# Minibinder design against Toxin Doc

Target, Toxin Doc: MRWIEINTVKEIHRRVIKVTGGIDAIRDESLLESAVLVPLATFGGRDLYPDLLTKVAVLLERLTNNHPFVDGNKRTAFVAAATVLKDNGLDLRASQQEVVEFMLAVAEGRLEFKNIKGWIEAHI

Starting binder: DILERAEEAMKKGSSESADEALDFFRAIQEFLEKYPPKSEEERKKYAEVQDEFLKFILEEYGLDELN

Co-folded model of the target and the binder:
Amino acid sequence: MRWIEINTVKEIHRRVIKVTGGIDAIRDESLLESAVLVPLATFGGRDLYPDLLTKVAVLLERLTNNHPFVDGNKRTAFVAAATVLKDNGLDLRASQQEVVEFMLAVAEGRLEFKNIKGWIEAHI
Amino acid sequence: DILERAEEAMKKGSSESADEALDFFRAIQEFLEKYPPKSEEERKKYAEVQDEFLKFILEEYGLDELN
Repeated sequence: MRWIEINTVKEIHRRVIKVTGGIDAIRDESLLESAVLVPLATFGGRDLYPDLLTKVAVLLERLTNNHPFVDGNKRTAFVAAATVLKDNGLDLRASQQEVVEFMLAVAEGRLEFKNIKGWIEAHI
Repeated sequence: DILERAEEAMKKGSSESADEALDFFRAIQEFLEKYPPKSEEERKKYAEVQDEFLKFILEEYGLDELN
């Protein structure tokens, strides 16, 4: 399993803002670090989130909802998630409408990470 | 090889899908993490290609309308 580094997420964010607009600033470095590292957490020597898609769902949810950046949290979250999936041989295929509706549902707190995982499973 | 194909796709103005564009974006990103650009000119060339593919990815997923 390949995972994403914090600096890679920062680079994605910087480019997302550059190409689509917004304030290029990290609001909370600790929340950014947590979003990237918590999916890899262990408890009692076991993965808290045992499979790739569960880890990606947690990453996506935290980047979207913990607001580590001033702007671009949704955009960065989706691209970071798609990057992790790509690095592990999985391709996300979804329409604009499906992605927009999904990301709004995540941001509104309507989806738990298990629902996010289910959406990802349906679109790979 | 991948960089040449990425530049050719950029000259055509787009790739065929967000998935293909992500392949190029990611391949260049990984390459530059291992082999940083040797000059400002080289850095700008790669940045332009990555920016174009990321913009296409965001537009194809409708994400350019989100915050």

All structures and binding effects described here were computed, and none was measured.

1. F25->Y + K55->R + L58->F + L66->F gave far lower predicted affinity than the starting binder, which remained the reference. Originally, F25 lay against the target's R15, K55 against its V19, L58 against its V16 and T20, and L66 against its K74, M103 and L104. The mutant could not be placed reliably, so crowding by the larger side chains was only a guess.

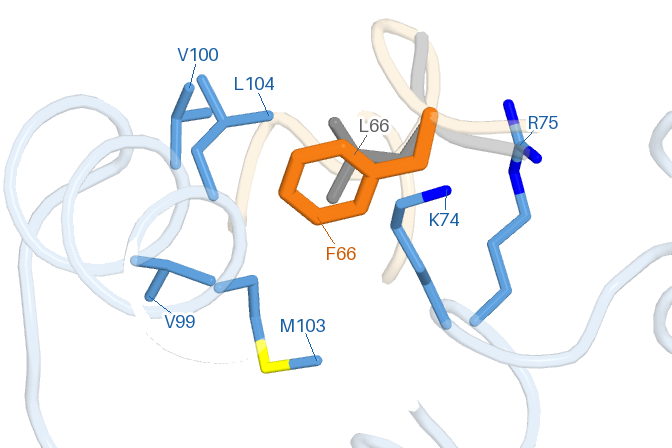
L66->F near the target's K74, M103 and L104, with the old side chain gray, the new one orange and target residues blue. Each close-up shows one of several predicted models, with close polar atoms joined by dashes; only those that persist from model to model count as bonds in the text.

2. E59->K + E65->Q outperformed the reference in silico and replaced it. Position 59 kept its backbone hydrogen bond with the target's Q96. Whereas E65 had no stable partner, Q65 hydrogen-bonded to that same glutamine and rested on the target's V100. The neutral amide may have suited this partly nonpolar patch, although neither mutation was tested alone.

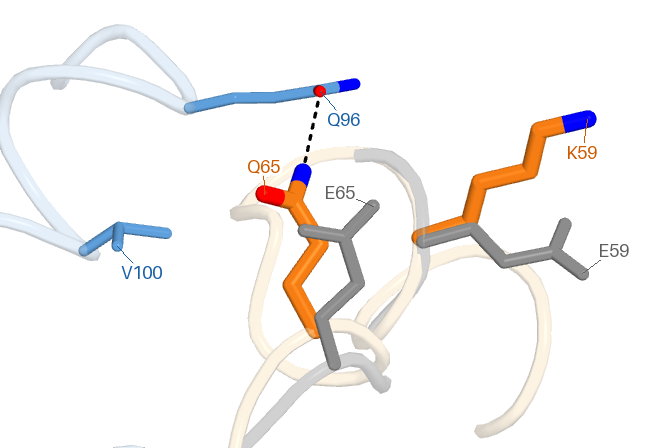
E59->K + E65->Q beside the target's Q96 and V100.

3. A47->L strengthened the modelled interaction and was carried forward. In helix 3, leucine packed against the target's R15, replacing a backbone hydrogen bond, while the binder's Q50 let go of R15 and its F25 shifted to the target's I12. A longer side chain probably covered arginine's aliphatic stem better than alanine could.

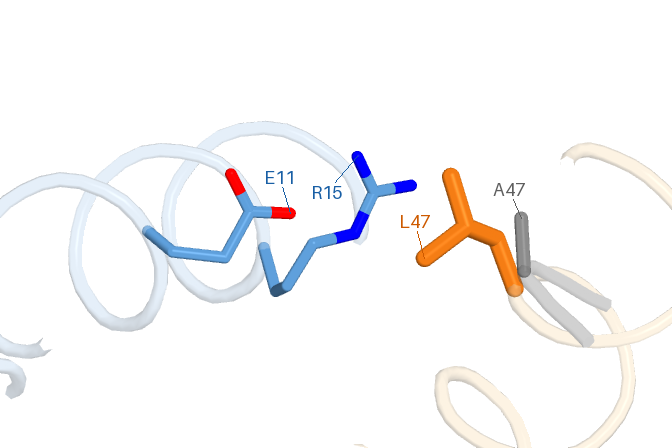
A47->L with the target's E11 and R15.

4. N67->Q left predicted affinity essentially unchanged and was not kept. Both amides, at the binder's C-terminus, only grazed the target around K74 and R75, so the extra length seemed to offer little.

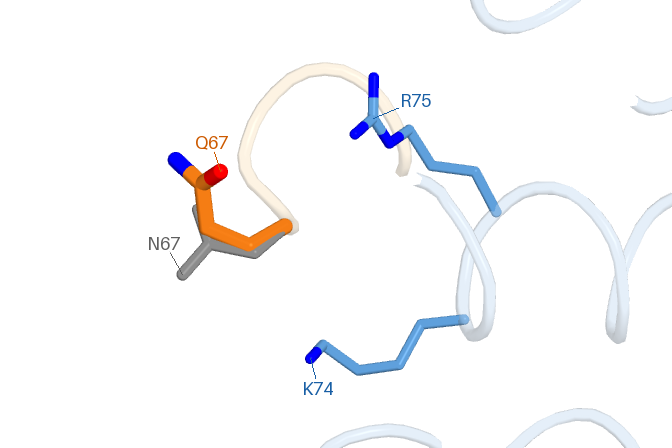
N67->Q near the target's K74 and R75.

5. L47->E performed on a par with the reference in silico, and leucine stayed. Glutamate still lay along the target's R15 and added a salt bridge to it, but also approached the target's E11. Attraction and repulsion may have cancelled.

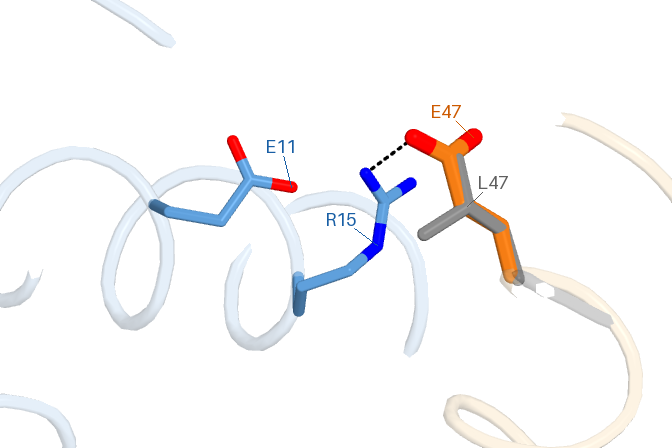
L47->E with the target's E11 and R15.

6. With Q29->M + N67->Q, the modelled interaction was about as strong as before, and neither mutation was retained. In helix 2, methionine settled against the target's E11 and I12, where glutamine had made only glancing contact. Q67 remained peripheral, and the binder's L66 lost its backbone hydrogen bond to the target's R75.

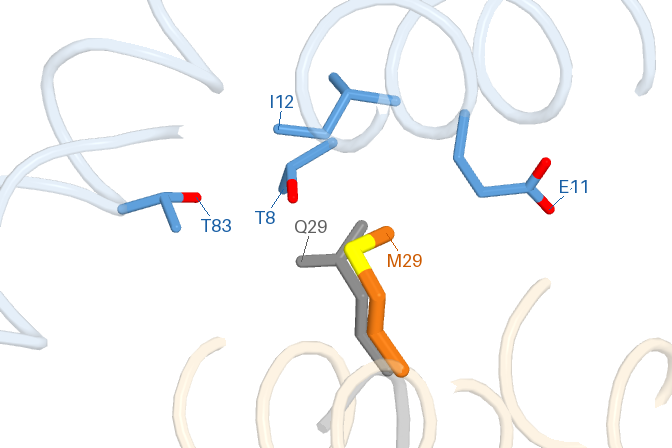
Q29->M among the target's T8, E11, I12 and T83.

7. L54->Y underperformed by a wide margin in silico and was dropped. Leucine, in helix 3, had nestled among the target's R15, V16, V19 and V79. Tyrosine reached the target's I12 but gave up V19 and V79, and several helix 2 contacts disappeared. This valine-lined site appeared to fit a compact aliphatic group better than a long ring with a hydroxyl.

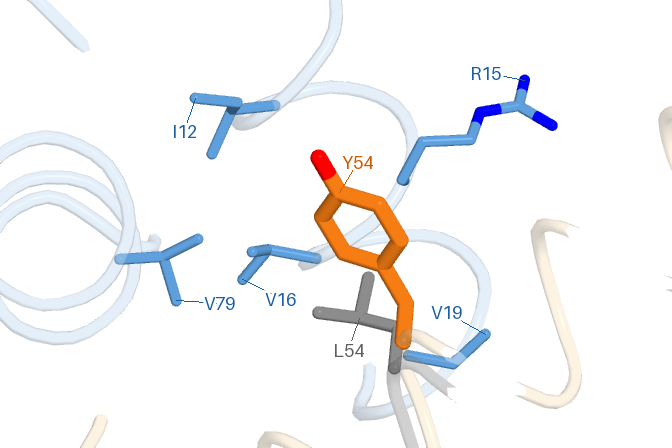
L54->Y among the target's I12, R15, V16, V19 and V79.

8. N67->V made no real difference to predicted affinity, so the reference stood. Valine formed a backbone hydrogen bond with the target's K74, which asparagine had only brushed. Such a bond needs no particular side chain, consistent with a tolerant terminus.

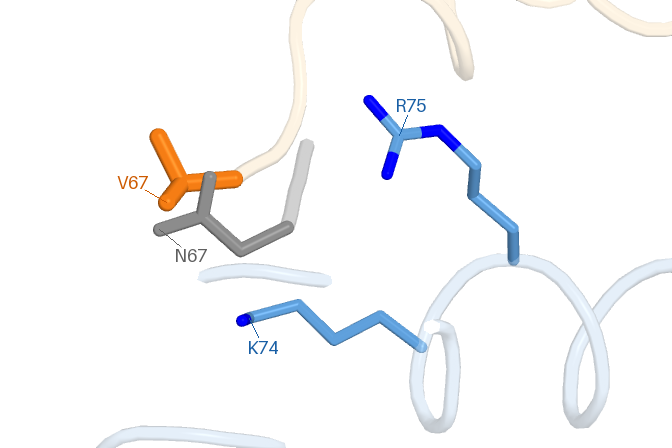
N67->V near the target's K74 and R75.

9. L66->I matched the reference in silico and was not adopted. In the binder's C-terminal loop, isoleucine preserved packing on the target's K74 and the backbone bond to its R75, but lost its M103 and L104. The contacts did not explain why that loss cost so little.

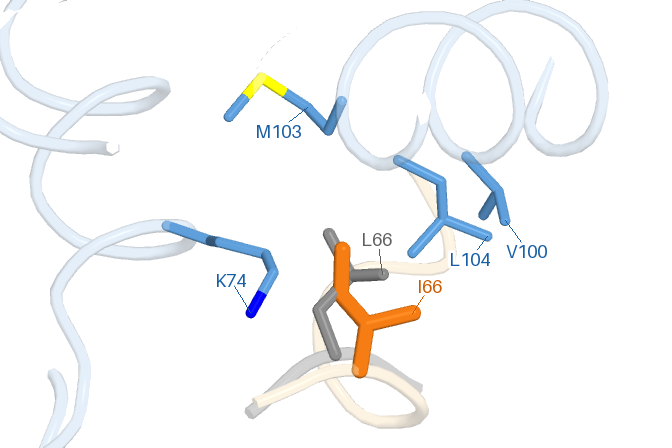
L66->I with the target's K74, V100, M103 and L104.

10. F25->L + L58->F made the modelled interaction much weaker, and both were discarded. L25 lost phenylalanine's contact with the target's I12. F58 pressed against the target's V16, V19, T20 and R75, where leucine had sat loosely, while the binder's R26 and E33 lost contacts. The added bulk may have displaced helix 2, but this mutant could not separate the two mutations.

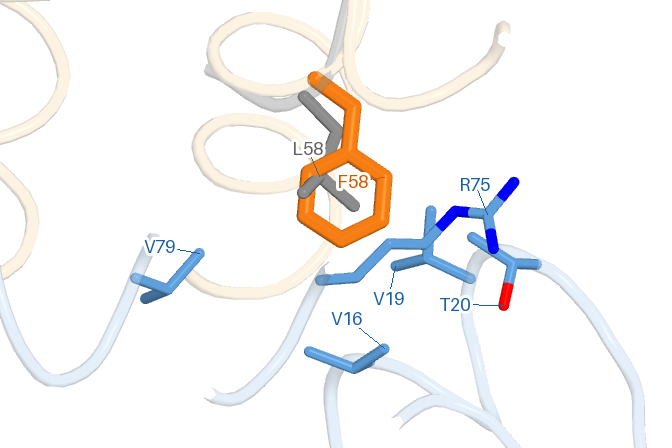
L58->F among the target's V16, V19, T20, R75 and V79.

11. For E33->A + Y61->W, predicted affinity held level, and the reference was unchanged. Alanine gave up a hydrogen bond to the target's T8. At the end of helix 3, tryptophan kept tyrosine's packing on the target's F78 and V99, added its A82, and hydrogen-bonded to the target backbone at A94 instead of L92. Either ring apparently could supply both packing and a donor.

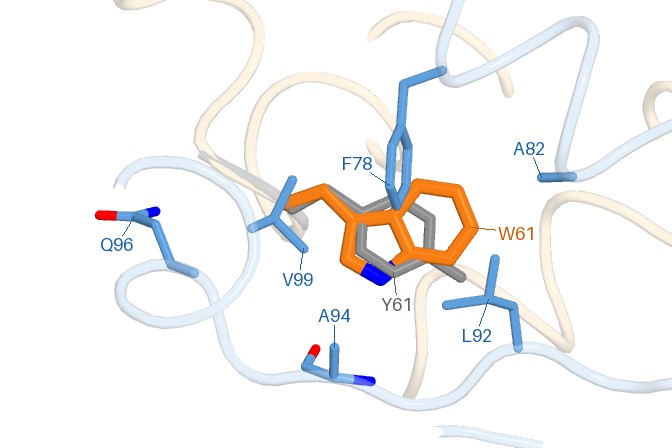
Y61->W with the target's F78, A82, L92, A94 and V99.

12. G62->L sharply lowered predicted affinity and was rejected. Leucine packed on the target's Q96 and V100, which glycine had hardly reached, but the binder's D19, F25 and E33 lost contacts. Glycine can adopt backbone angles unfavorable to leucine, and the turn after helix 3 may have needed them.

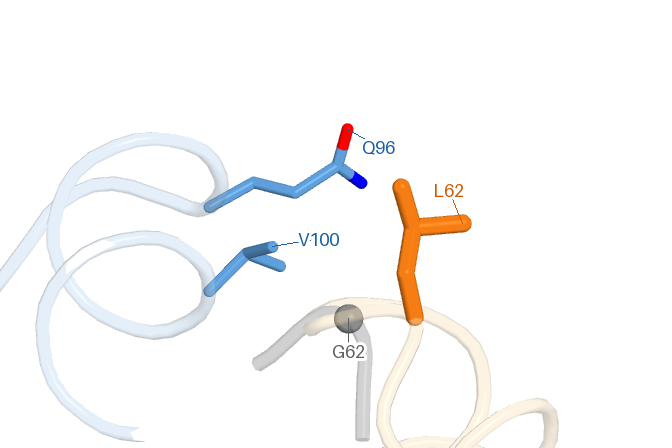
G62->L beside the target's Q96 and V100.

13. Q29->R + L47->I underperformed the reference in silico and went no further. Arginine leaned on the target's T8, which glutamine had only skimmed, and isoleucine contacted the target's R15 as leucine had. These contacts revealed neither the cause nor which mutation was responsible.

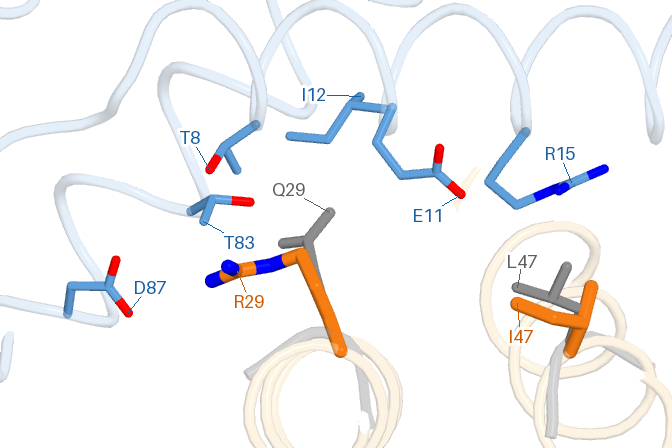
Q29->R + L47->I with the target's T8, E11, I12 and R15.

14. K59->I + E60->G + Q65->V + L66->K produced a far weaker modelled interaction and was set aside. Contacts at 59 and 60 changed little, but V65 lost the hydrogen bond to the target's Q96 and bonded through its backbone to the target's R75. K66 left the target's K74, M103 and L104 for its G21 and G22. Lysine plausibly suited that greasy, positively bordered patch poorly, though glycine could also have destabilized helix 3.

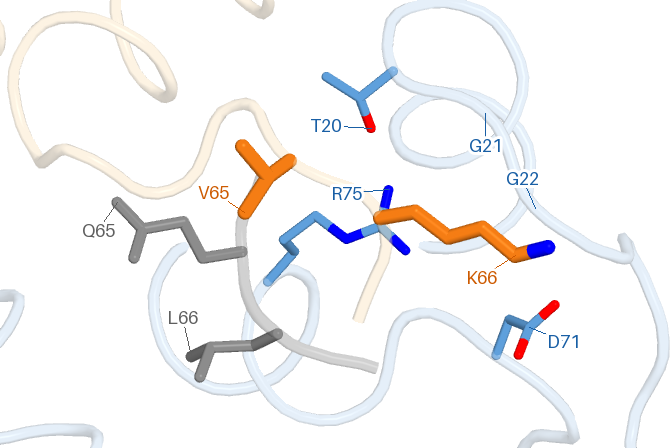
Q65->V + L66->K near the target's T20, G21, G22 and R75, with the earlier binder overlaid on the mutant's pose.

15. D19->P + Q29->M + F53->H + E60->D raised predicted affinity and became the reference. Proline kept the backbone bond to the target's K86 and packed on its D91 and R93, giving up a salt bridge to R93 but removing a negative charge beside D91. M29 again met the target's E11 and I12, while positions 53 and 60 made little or no contact. Since Q29->M had brought no gain in mutant 6, relief of repulsion at 19 was an attractive but unproven explanation.

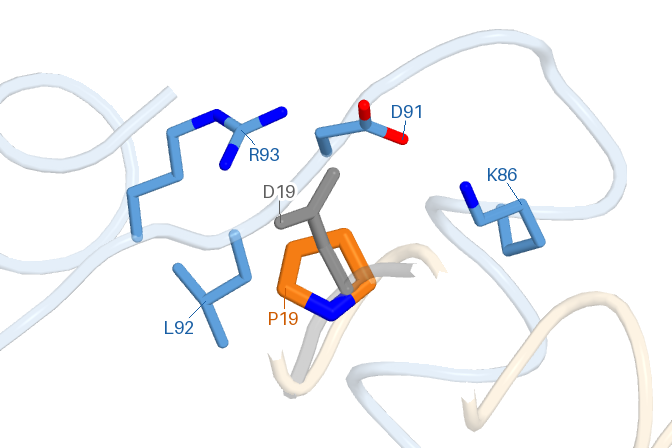
D19->P with the target's K86, D91, L92 and R93.

16. S17->E + M29->H + E30->D + Y61->F weakened the modelled interaction, so the reference was retained. E17 gained a salt bridge to the target's R93, but the shorter D30 lost one to its R2, and H29 traded the target's I12 for its T8. F61 still packed on the target's F78 and V99 but had no hydroxyl to bond to its L92 backbone. Any of these losses could have contributed.

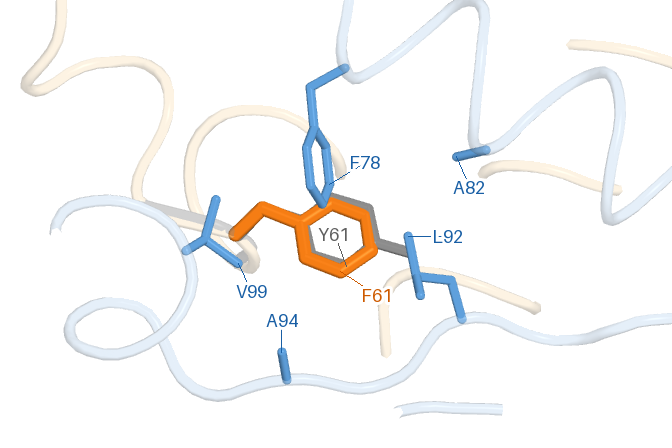
Y61->F with the target's F78, A82, L92, A94 and V99.

17. R26->F + L58->A + Y61->H + L66->N underperformed severely in silico and was abandoned. No dependable binding geometry emerged. The mutations removed R26's salt bridge to the target's D87 and put smaller or more polar groups where the binder had covered the target's V19, F78, V99 and M103. Disturbing so many anchors together probably proved too much.

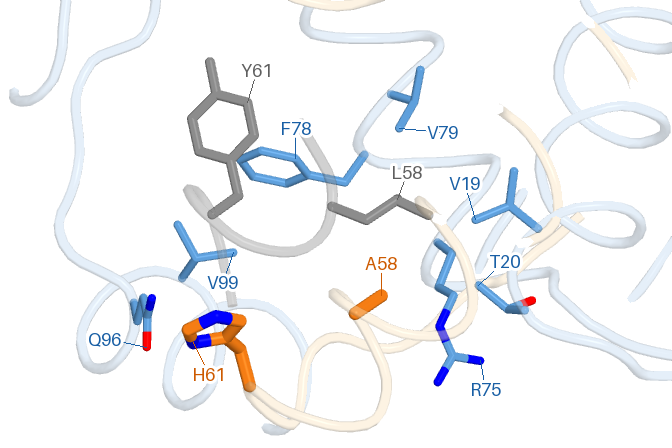
L58->A + Y61->H overlaid on the reference pose, near the target's V19, T20, F78 and V99.

18. L22->F left the modelled interaction at about the same strength and was not kept. In helix 2, the ring extended leucine's contacts with the target's A82 and K86 to its V79 and T83. However, the binder's F25 and M29 lost packing on the target's E11, I12 and R15 stretch, perhaps offsetting the gain.

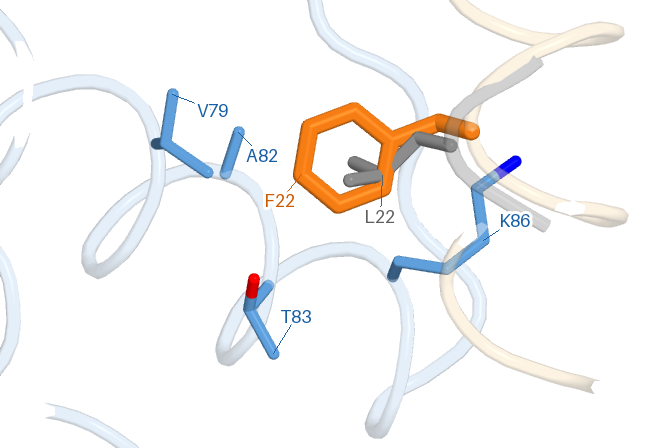
L22->F among the target's V79, A82, T83 and K86.

19. F25->L gave predicted affinity similar to the reference and was not taken up. Leucine lost the ring's contacts with the target's I12 and R15, which therefore seemed dispensable. This pointed to L58->F as the likelier problem in mutant 10, although the reference had since changed.

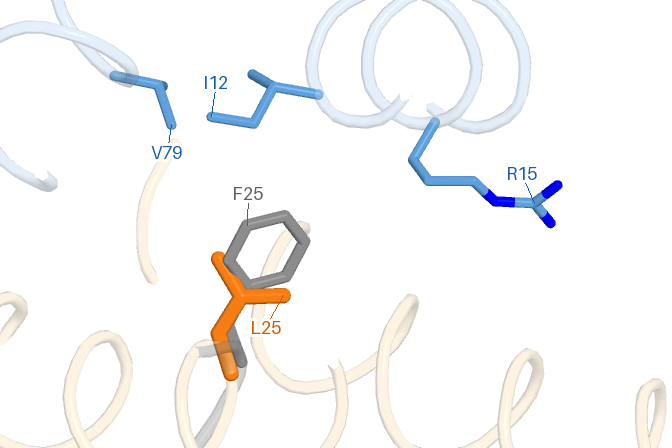
F25->L near the target's I12, R15 and V79.

The best design was mutant 15, carrying D19->P + Q29->M + A47->L + F53->H + E59->K + E60->D + E65->Q. It had a confidently modelled interface and far higher predicted affinity than the starting binder.

Final binder: DILERAEEAMKKGSSESAPEALDFFRAIMEFLEKYPPKSEEERKKYLEVQDEHLKFILKDYGLDQLN

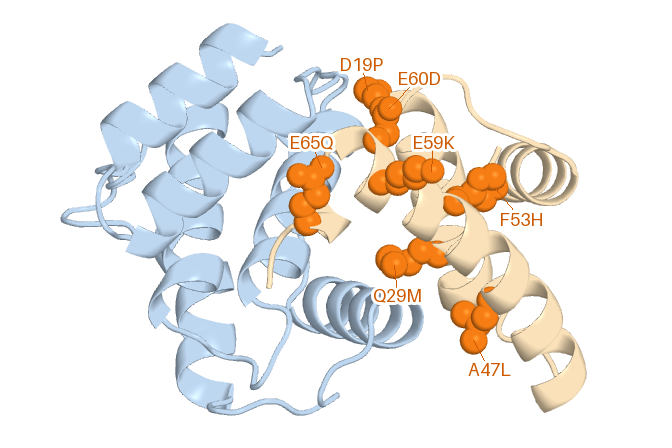
The final complex, with the target pale blue, the binder pale orange and side chains differing from the start as orange spheres.

The predictions favored compact aliphatic side chains against the target's V16, V19 and V79 surface: leucine at binder position 54 and probably at 58. They favored a long side chain at 47, leucine or glutamate, along the target's R15, and a ring with a hydrogen-bond donor at 61, tyrosine or tryptophan, against the target's F78 and V99. The binder's tail did best in silico with glycine at 62, glutamine at 65 beside the target's Q96 and V100, and leucine or isoleucine at 66.

The best model also retained salt bridges from the binder's R26, E30 and D51 to the target's D87, R2 and R15, respectively, and had an uncharged residue at 19 beside the target's D91, though none was tested alone. Binder positions 22, 25 and 67 tolerated the single substitutions tried. The predictions argued most clearly against tyrosine at 54 and leucine at 62, and more tentatively against phenylalanine at 58 and polar or charged groups at 66.